The target was an XRE family transcriptional regulator from Cyanophyceae, or possibly one domain of it.

Target sequence: MNSGNIYCRLAVLMAEKDPKLSQHKLAADTGLGITTINRLFNNKFNRVDLNTVKTLCQYFGCQIGDLFVLR

Starting minibinder sequence: SSEEERLFLEVFRAVRNRGYSPKTALEQLYAIVEDSIATYPGGDGLPSPAENKAAMLAVMEQIRAEYPDDPELRAAYDEIRAKLEQ

Computed backbone of the complex, before any changes:
């Protein structure tokens, strides 16, 4: 579980893009698993696949540093 | 927990930063929290529906205190609180 320095801004990016964008719709649009999205959304992850990072950055039109930050 | 509360406040701030009123930002935060509850996949380490509701209630109190003279926000607060406590 991620309780350390890396923080995922997925929830913020979803709200910025469309506050009505659901995690279920994000999973459908991206092909990513709902559990993967839920863990990133809640910052309850300890690893992430590079394909997941690429897919989300492409979906939101952002850079990796917009999705993940150090805290 | 404080982690869920921090997350929800950051979402509220993100919506506010896009120019939405406190009332609208609270309503949009609620929709996001409802989605998180509805898409809960089960499993260890993820916040449960009850934990998400508790965090939302705590965050709503912080937001209400930040805008004490906003009757539209207070009306949205009352409506959402009633829904969460059903």
């Amino acid at each position: 579980m991620n309780s350390g320095n890396i923080y995922c801004r997925l929830a913020v990016l979803m709200a910025e893009k469309d506050p009505k964008l659901s995690q279920h719709k994000l999973a459908a649009d991206t092909g990513l698993g709902i559990t993967t999205i839920n863990r990133l959304f809640n910052n309850k992850f300890n690893r992430v696949d590079l394909n997941t990072v690429k897919t989300l950055c492409q979906y939101f039109g952002c850079q990796i540093g917009d999705l993940f930050v150090l805290r | 927990s404080s982690e869920e509360e921090r997350l929800f406040l950051e979402v509220f701030r993100a919506v506010r930063n896009r120019g939405y009123s406190p009332k609208t930002a609270l309503e949009q935060l609620y929709a996001i929290v409802e989605d998180s509850i509805a898409t809960y996949p089960g499993g260890d380490g993820l916040p449960s529906p009850a934990e998400n509701k508790a965090a939302m209630l705590a965050v709503m109190e912080q937001i209400r205190a930040e805008y004490p003279d906003d009757p539209e926000l207070r009306a949205a607060y009352d409506e959402i609180r009633a829904k969460l406590e059903q």

Every structure here was computed, and every effect on binding was a prediction drawn from those structures rather than a measurement.

## Design 1: Glu10Gln

We begin in the binder's first helix, with Glu10Gln. The original glutamate made a hydrogen bond to the target's Tyr7 and a salt bridge with its Arg71.

The predicted verdict was an impaired binder, so the starting sequence remained the parent sequence, the best so far and the basis for the next design. Glutamine kept the hydrogen bond but lost the salt bridge. Since the two side chains are nearly the same shape, the missing charge was the likely cause.

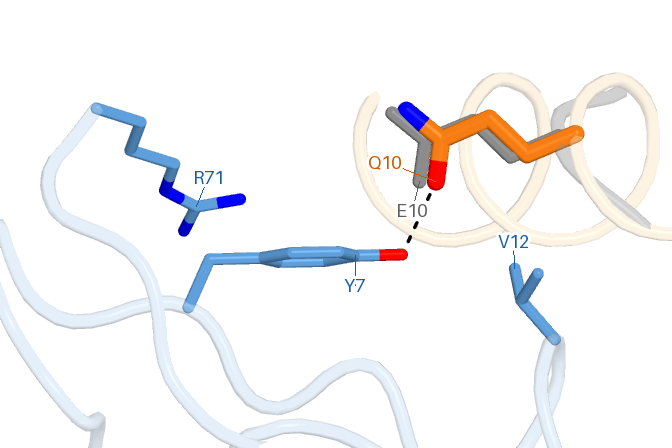
Glu10Gln near the target's Tyr7, Val12 and Arg71, with the old side chain in gray, the new one in orange and target residues in blue. Each close-up shows one of several predicted models, with close polar atoms joined by dashes; a bond that most other predictions lack is treated as absent in the text.

## Design 2: Leu7Lys

About a turn earlier in that helix, Leu7Lys replaced a leucine that rested against the target's Phe41.

Predicted affinity improved, and this became the parent sequence. The lysine lay along the target's Ala11 and Phe41 and formed hydrogen bonds to Asn42 and the backbone of Phe41. Elsewhere, the binder's Arg18 reached the target's Pro19, while its Glu4 lost a salt bridge with Lys44. Lysine probably suited the site because its hydrocarbon stem could do the leucine's job while its amino tip added polar bonds.

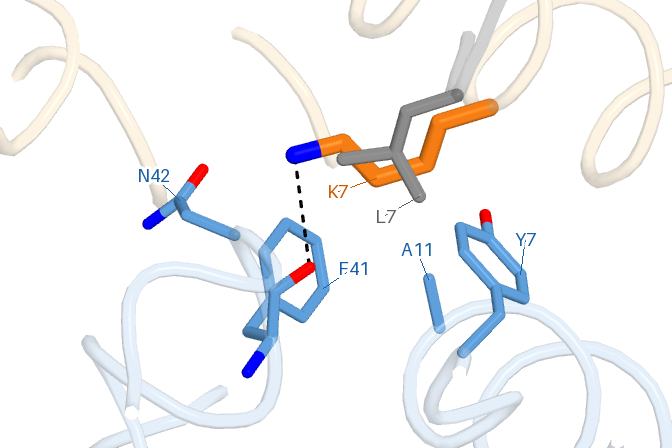
Leu7Lys beside the target's Tyr7, Ala11, Phe41 and Asn42.

## Design 3: Lys7Glu

Lys7Glu reversed the charge of the side chain that touched the target's Ala11 and bonded to its Phe41 backbone and Asn42.

The complex was predicted to bind far less tightly than that of the parent sequence, and the mutation was dropped. The binder could not be placed reliably, so there were no new contacts to read. Glutamate cannot donate a hydrogen bond to a backbone carbonyl, and it offers less hydrocarbon than lysine or leucine, which may explain the result.

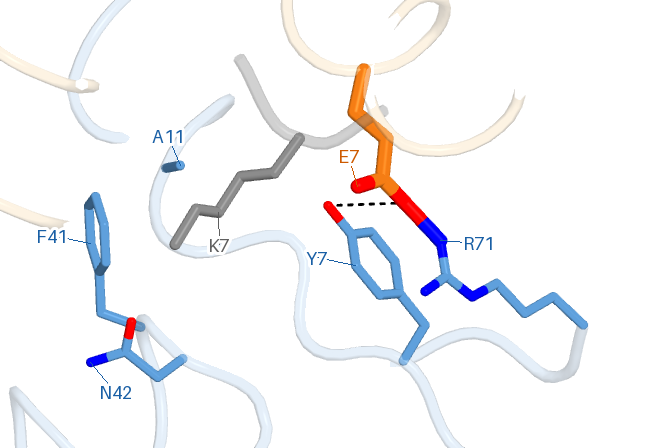
Lys7Glu with the target's Tyr7, Ala11, Phe41, Asn42 and Arg71.

## Design 4: Asp35Leu and Tyr40Trp

Here we had two mutations, Asp35Leu in the binder's second helix and Tyr40Trp in the following loop. Asp35 touched the target's Ser22 and made a hydrogen bond to the backbone of Gln23, while Tyr40 had no consistent contact with the target.

Predicted affinity fell steeply, and neither mutation was kept. No trustworthy arrangement of the complex emerged. Leucine could not have made the aspartate's hydrogen bond, and tryptophan may have been too bulky, but their effects could not be separated.

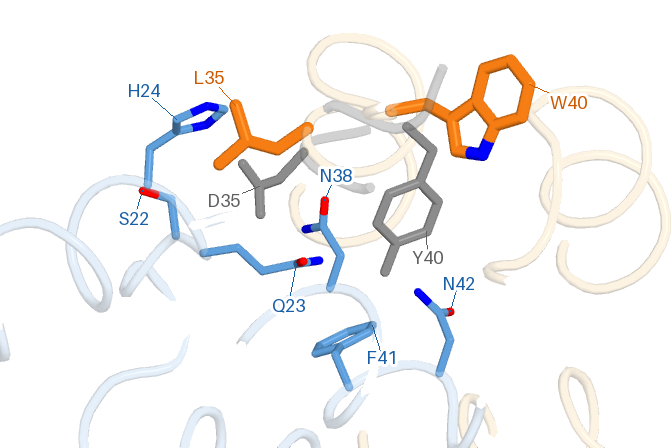
Asp35Leu and Tyr40Trp, laid onto the earlier design's pose, with the target's Ser22, Gln23, His24, Asn38, Phe41 and Asn42.

## Design 5: Lys7Tyr

Lys7Tyr put an aromatic ring in place of the binder's lysine, which met the target's Ala11, Phe41 and Asn42.

In the prediction, this seemed highly unfavorable to binding, and the lysine stayed. The model left the binder's position uncertain. Perhaps a broad, rigid ring could not fit a space that had accepted leucine and lysine.

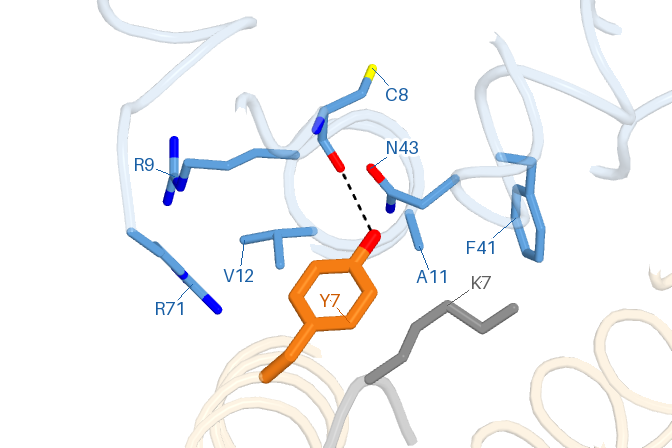
Lys7Tyr with the target's Cys8, Arg9, Ala11, Val12, Phe41, Asn43 and Arg71.

## Design 6: Glu10Lys

Glu10Lys changed the charge of the binder residue that formed a salt bridge with the target's Arg71.

It came out as a predicted loss and was set aside. The lysine only brushed the target's Tyr7 and Val12, and the binder's Arg6 lost its contact with Arg71. Both glutamine and lysine had now fallen short here, suggesting that the target's arginine favored an acidic partner.

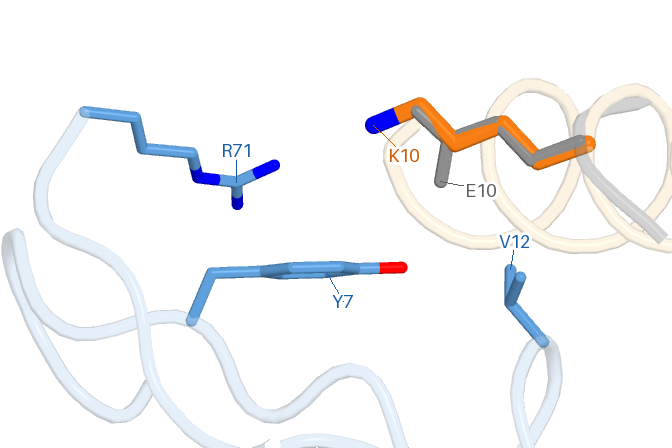
Glu10Lys near the target's Tyr7, Val12 and Arg71.

## Design 7: Leu46Val

Over in the binder's loop, Leu46Val shortened a side chain that touched the target's Asn38, Arg39, Asn42 and Lys44.

The prediction described a roughly equivalent binder, so the parent sequence stood. Valine reached only Asn42 and Lys44, while the binder's Ser36 gained contact with the target's Phe41, and its Thr39 with Asn38. Either those gains compensated, or the leucine's extra reach had been worth little.

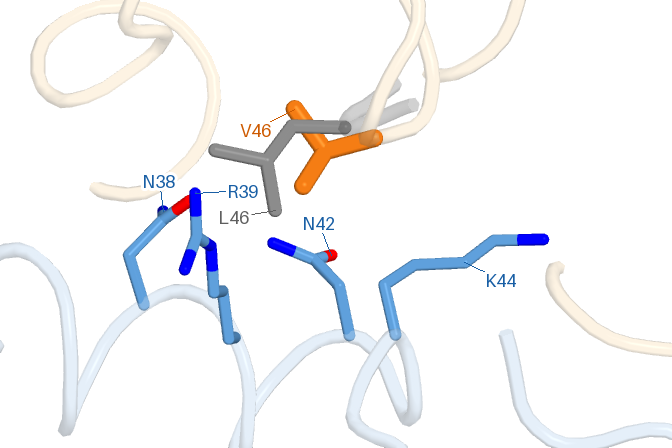
Leu46Val beside the target's Asn38, Arg39, Asn42 and Lys44.

## Design 8: Arg6Met and Val11Leu

Arg6Met and Val11Leu came together in the binder's first helix. Arg6 lay against the target's Arg71, despite their like charges, and Val11 touched the target's Ala11.

Computed affinity worsened, and both were discarded. Methionine found no lasting contact, and leucine touched the target's Val12 as well as Ala11, but the binder's Lys7 lost its hydrogen bond to the Phe41 backbone. The larger leucine may have nudged the helix out of place, although this pair could not show which mutation was responsible.

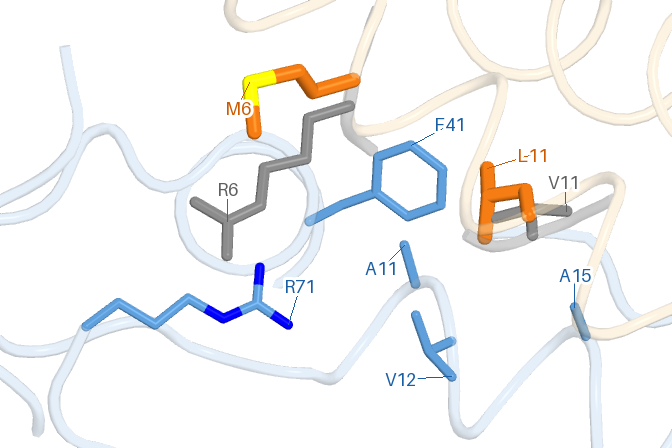
Val11Leu and Arg6Met with the target's Ala11, Val12, Ala15, Phe41 and Arg71.

## Design 9: Asp35Asn

Asp35Asn neutralized the binder's aspartate that sat against the target's Ser22 and bonded to the backbone of Gln23.

This complex was modelled as binding less tightly, and the aspartate was retained. Asparagine made the same contacts, so those alone did not explain the drop. One possibility is that a charged carboxylate accepted the backbone hydrogen bond more strongly than a neutral amide, particularly at the start of a target helix, where negative charge is often favored.

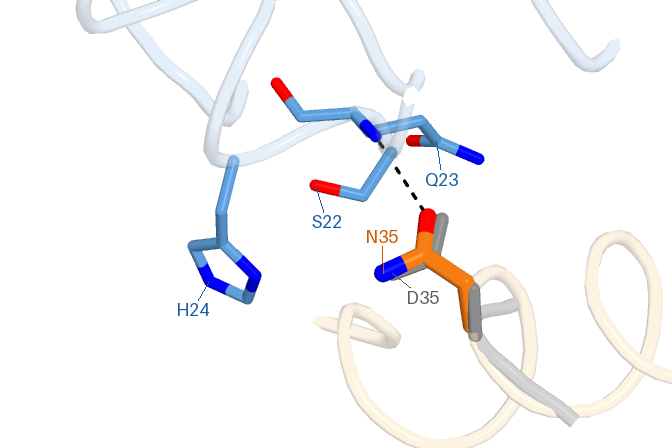
Asp35Asn beside the target's Ser22, Gln23 and His24.

## Design 10: Lys7Tyr and Ala14Phe

This design combined Lys7Tyr with Ala14Phe, both in the binder's first helix. Lys7 engaged the target's Ala11, Phe41 and Asn42, whereas Ala14 only grazed its Val12, Ala15 and Glu16.

Relative to the parent sequence, expected affinity fell a long way, and the pair was rejected. The complex had no dependable predicted structure. Lys7Tyr had done the same alone, so we learned only that the phenylalanine did not rescue it.

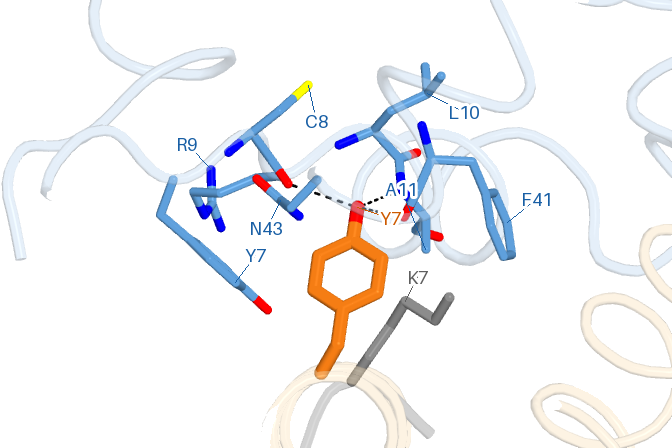
Lys7Tyr with the target's Tyr7, Cys8, Arg9, Leu10, Ala11, Phe41 and Asn43.

## Design 11: Glu4Gln and Arg6Glu

Glu4Gln and Arg6Glu altered two charges near the start of the binder's first helix. Glu4 made only glancing contact with the target's Asn42, and Arg6 lay against its Arg71.

Together they appeared unfavorable to predicted binding, and the parent sequence was unchanged. Gln4 still just skimmed Asn42. You might have expected Glu6 to pair with Arg71, but it made no persistent contact. The binder's Asp35 gained contact with the target's Gln23, and its Arg18 lost Pro19. Opposite charges evidently did not guarantee a salt bridge, though neither mutation could be blamed individually.

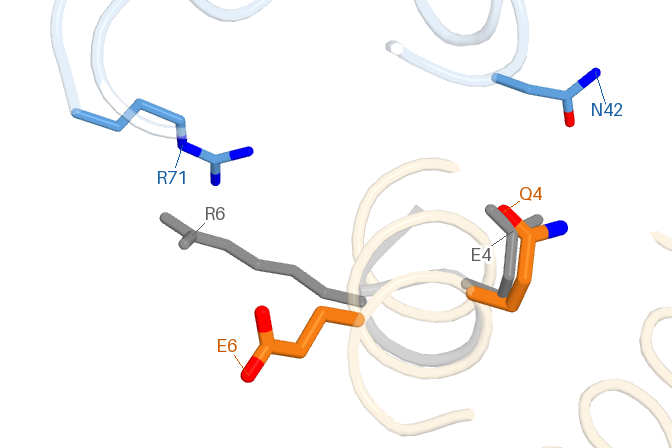
Arg6Glu and Glu4Gln with the target's Asn42 and Arg71.

## Design 12: Tyr40Thr

Tyr40Thr replaced the tyrosine in the binder's loop that had no regular partner on the target.

The result was a large predicted gain, and this became the parent sequence. Threonine nestled against the target's Asn38 and formed hydrogen bonds to both Asn38 and Asn42. The binder's Ser36 also met the target's Phe41, while its Leu46 let go of Arg39. A hydroxyl held close to the backbone was probably well placed for these asparagines, whereas tyrosine carried its hydroxyl much farther out.

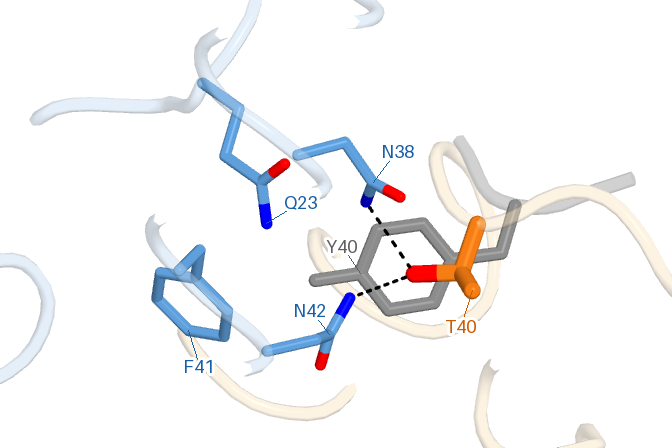
Tyr40Thr beside the target's Gln23, Asn38, Phe41 and Asn42.

## Design 13: Thr39Asn

Next door, at the end of the binder's second helix, came Thr39Asn. This threonine fitted against the target's Gln23, His24, Ile34 and Asn38.

The computed verdict was a badly impaired binder, and Thr39 stayed. Asparagine still touched Gln23, made a hydrogen bond to His24 and used its backbone to bond to Asn38, but it lost Ile34. The new bonds apparently could not make up for the snug fit of threonine's branched, partly nonpolar side chain.

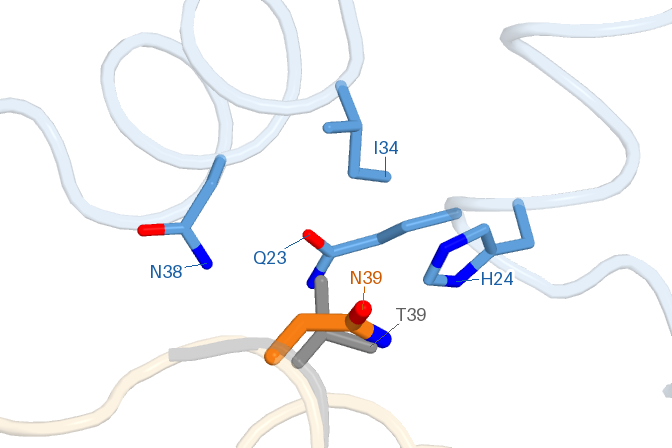
Thr39Asn among the target's Gln23, His24, Ile34 and Asn38.

## Design 14: Arg6Leu

Arg6Leu removed the positive charge from the binder residue lying against the target's Arg71.

Predicted affinity was about maintained, and the parent sequence kept its arginine. Leucine made only faint contact with Arg71, so relief from repulsion may have offset the lost packing. Arg6 thus looked dispensable, hinting that the earlier paired losses arose from the partner mutations or from the particular replacements used here.

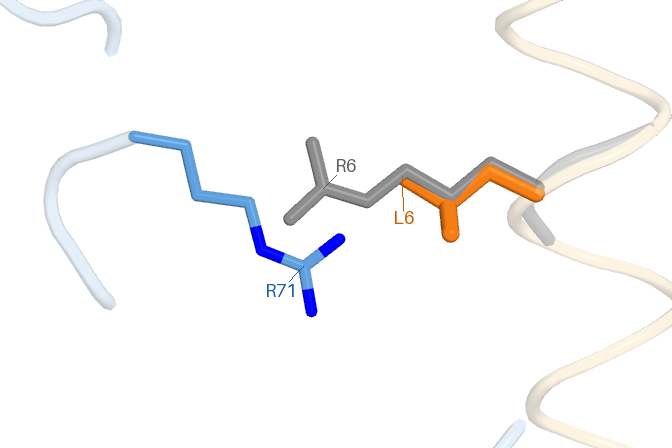
Arg6Leu near the target's Arg71.

## Design 15: Pro47Ala

Back in the binder's loop, Pro47Ala replaced a proline that rested on the target's Asn42.

The complex was predicted to bind much less tightly, and the mutation was not adopted. Alanine still touched Asn42, but the binder's Thr40 lost its hydrogen bond to that residue, and Leu46 lost contact with it too. The salt bridge between the binder's Asp44 and the target's Arg39 also disappeared. These scattered losses suggested that proline's rigid ring had held the loop in shape.

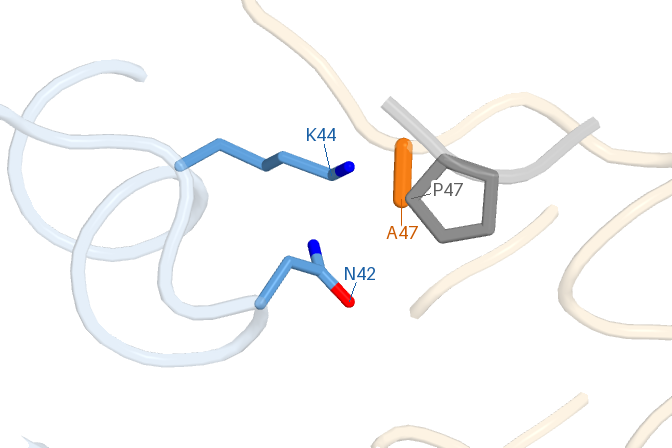
Pro47Ala beside the target's Asn42 and Lys44.

## Design 16: Gln28Tyr and Leu46Ala

This design paired Gln28Tyr in the binder's second helix with Leu46Ala in its loop. Gln28 touched the target's Pro19, and Leu46 touched its Asn42 and Lys44.

Predicted affinity rose, and both mutations entered the parent sequence. Tyrosine lay across the target's Pro19 and Lys20, while alanine scarcely reached Lys44. The binder's Gly45 gained a backbone hydrogen bond to Lys44, and its Ala14 settled against the target's Ala15. Meanwhile, the binder's Ile32 lost contact with Phe41, and its Asp44 lost the salt bridge with Arg39.

Aromatic rings often sit well against proline and the stem of lysine, and the smaller alanine may have let the loop backbone approach the target. Neither mutation was tested alone, so the credit belonged to the pair.

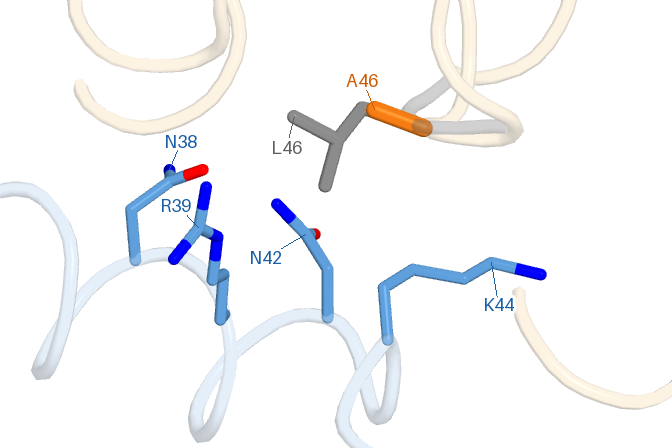
Leu46Ala with the target's Asn38, Arg39, Asn42 and Lys44.

## Design 17: Thr40Gln

Thr40Gln lengthened the side chain in the binder's loop that formed hydrogen bonds with the target's Asn38 and Asn42.

It counted as a predicted loss, and threonine was kept. Glutamine made neither bond and only grazed Asn38, and the binder's Gly45 lost its bond to the target's Lys44. The binder's Ile32 and Asp44 regained their contacts with the target's Phe41 and Arg39, but that was not enough. As with tyrosine, the polar group probably sat too far from the backbone.

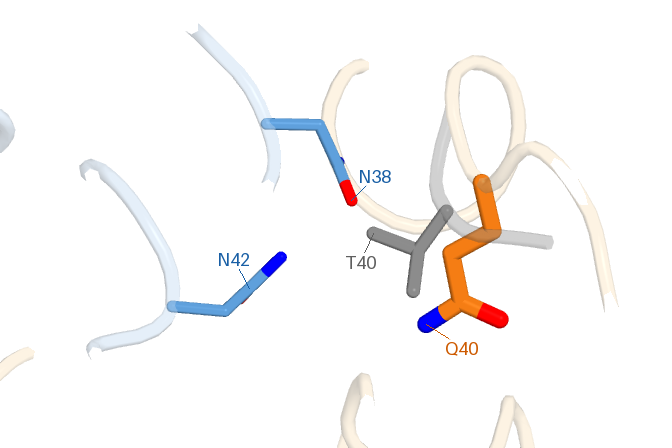
Thr40Gln beside the target's Asn38 and Asn42.

## What the predictions favored

The best design overall carried Leu7Lys, Gln28Tyr, Tyr40Thr and Leu46Ala. It was predicted to bind far better than the starting sequence, with a confidently modelled interface.

Final sequence: SSEEERKFLEVFRAVRNRGYSPKTALEYLYAIVEDSIATTPGGDGAPSPAENKAAMLAVMEQIRAEYPDDPELRAAYDEIRAKLEQ

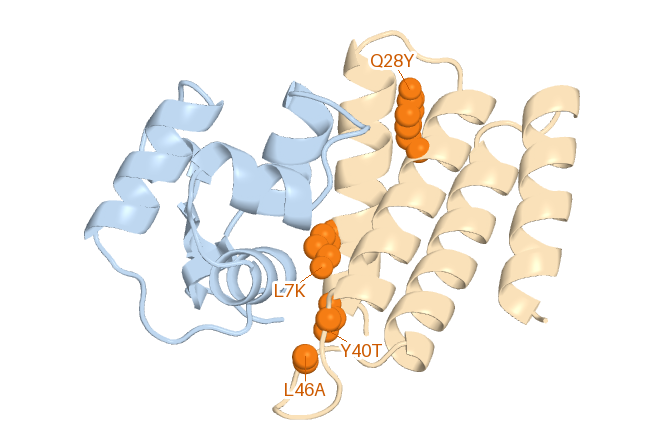
The whole final complex, with the target in pale blue, the binder in pale orange and side chains that differ from the start as orange spheres.

So what did this target want? In the binder's first helix, the predictions favored lysine at position 7, with its stem against the target's Ala11 and Phe41 and its tip bonding to Asn42 and the Phe41 backbone. They also favored an acid at position 10, facing the target's Arg71, while position 6 tolerated leucine in place of arginine.

In the second helix, they favored aspartate at position 35, against the target's Gln23 backbone, and threonine at position 39, near its Ile34. In the loop, they favored a short hydroxyl side chain at position 40, for the target's Asn38 and Asn42, and a rigid proline at position 47. Tyrosine at position 28 and alanine at position 46 were favored as a pair.

The predictions argued against glutamate or tyrosine at binder position 7, removing the negative charge at 10 or 35, asparagine at 39, long side chains at 40, and trading away the proline at 47.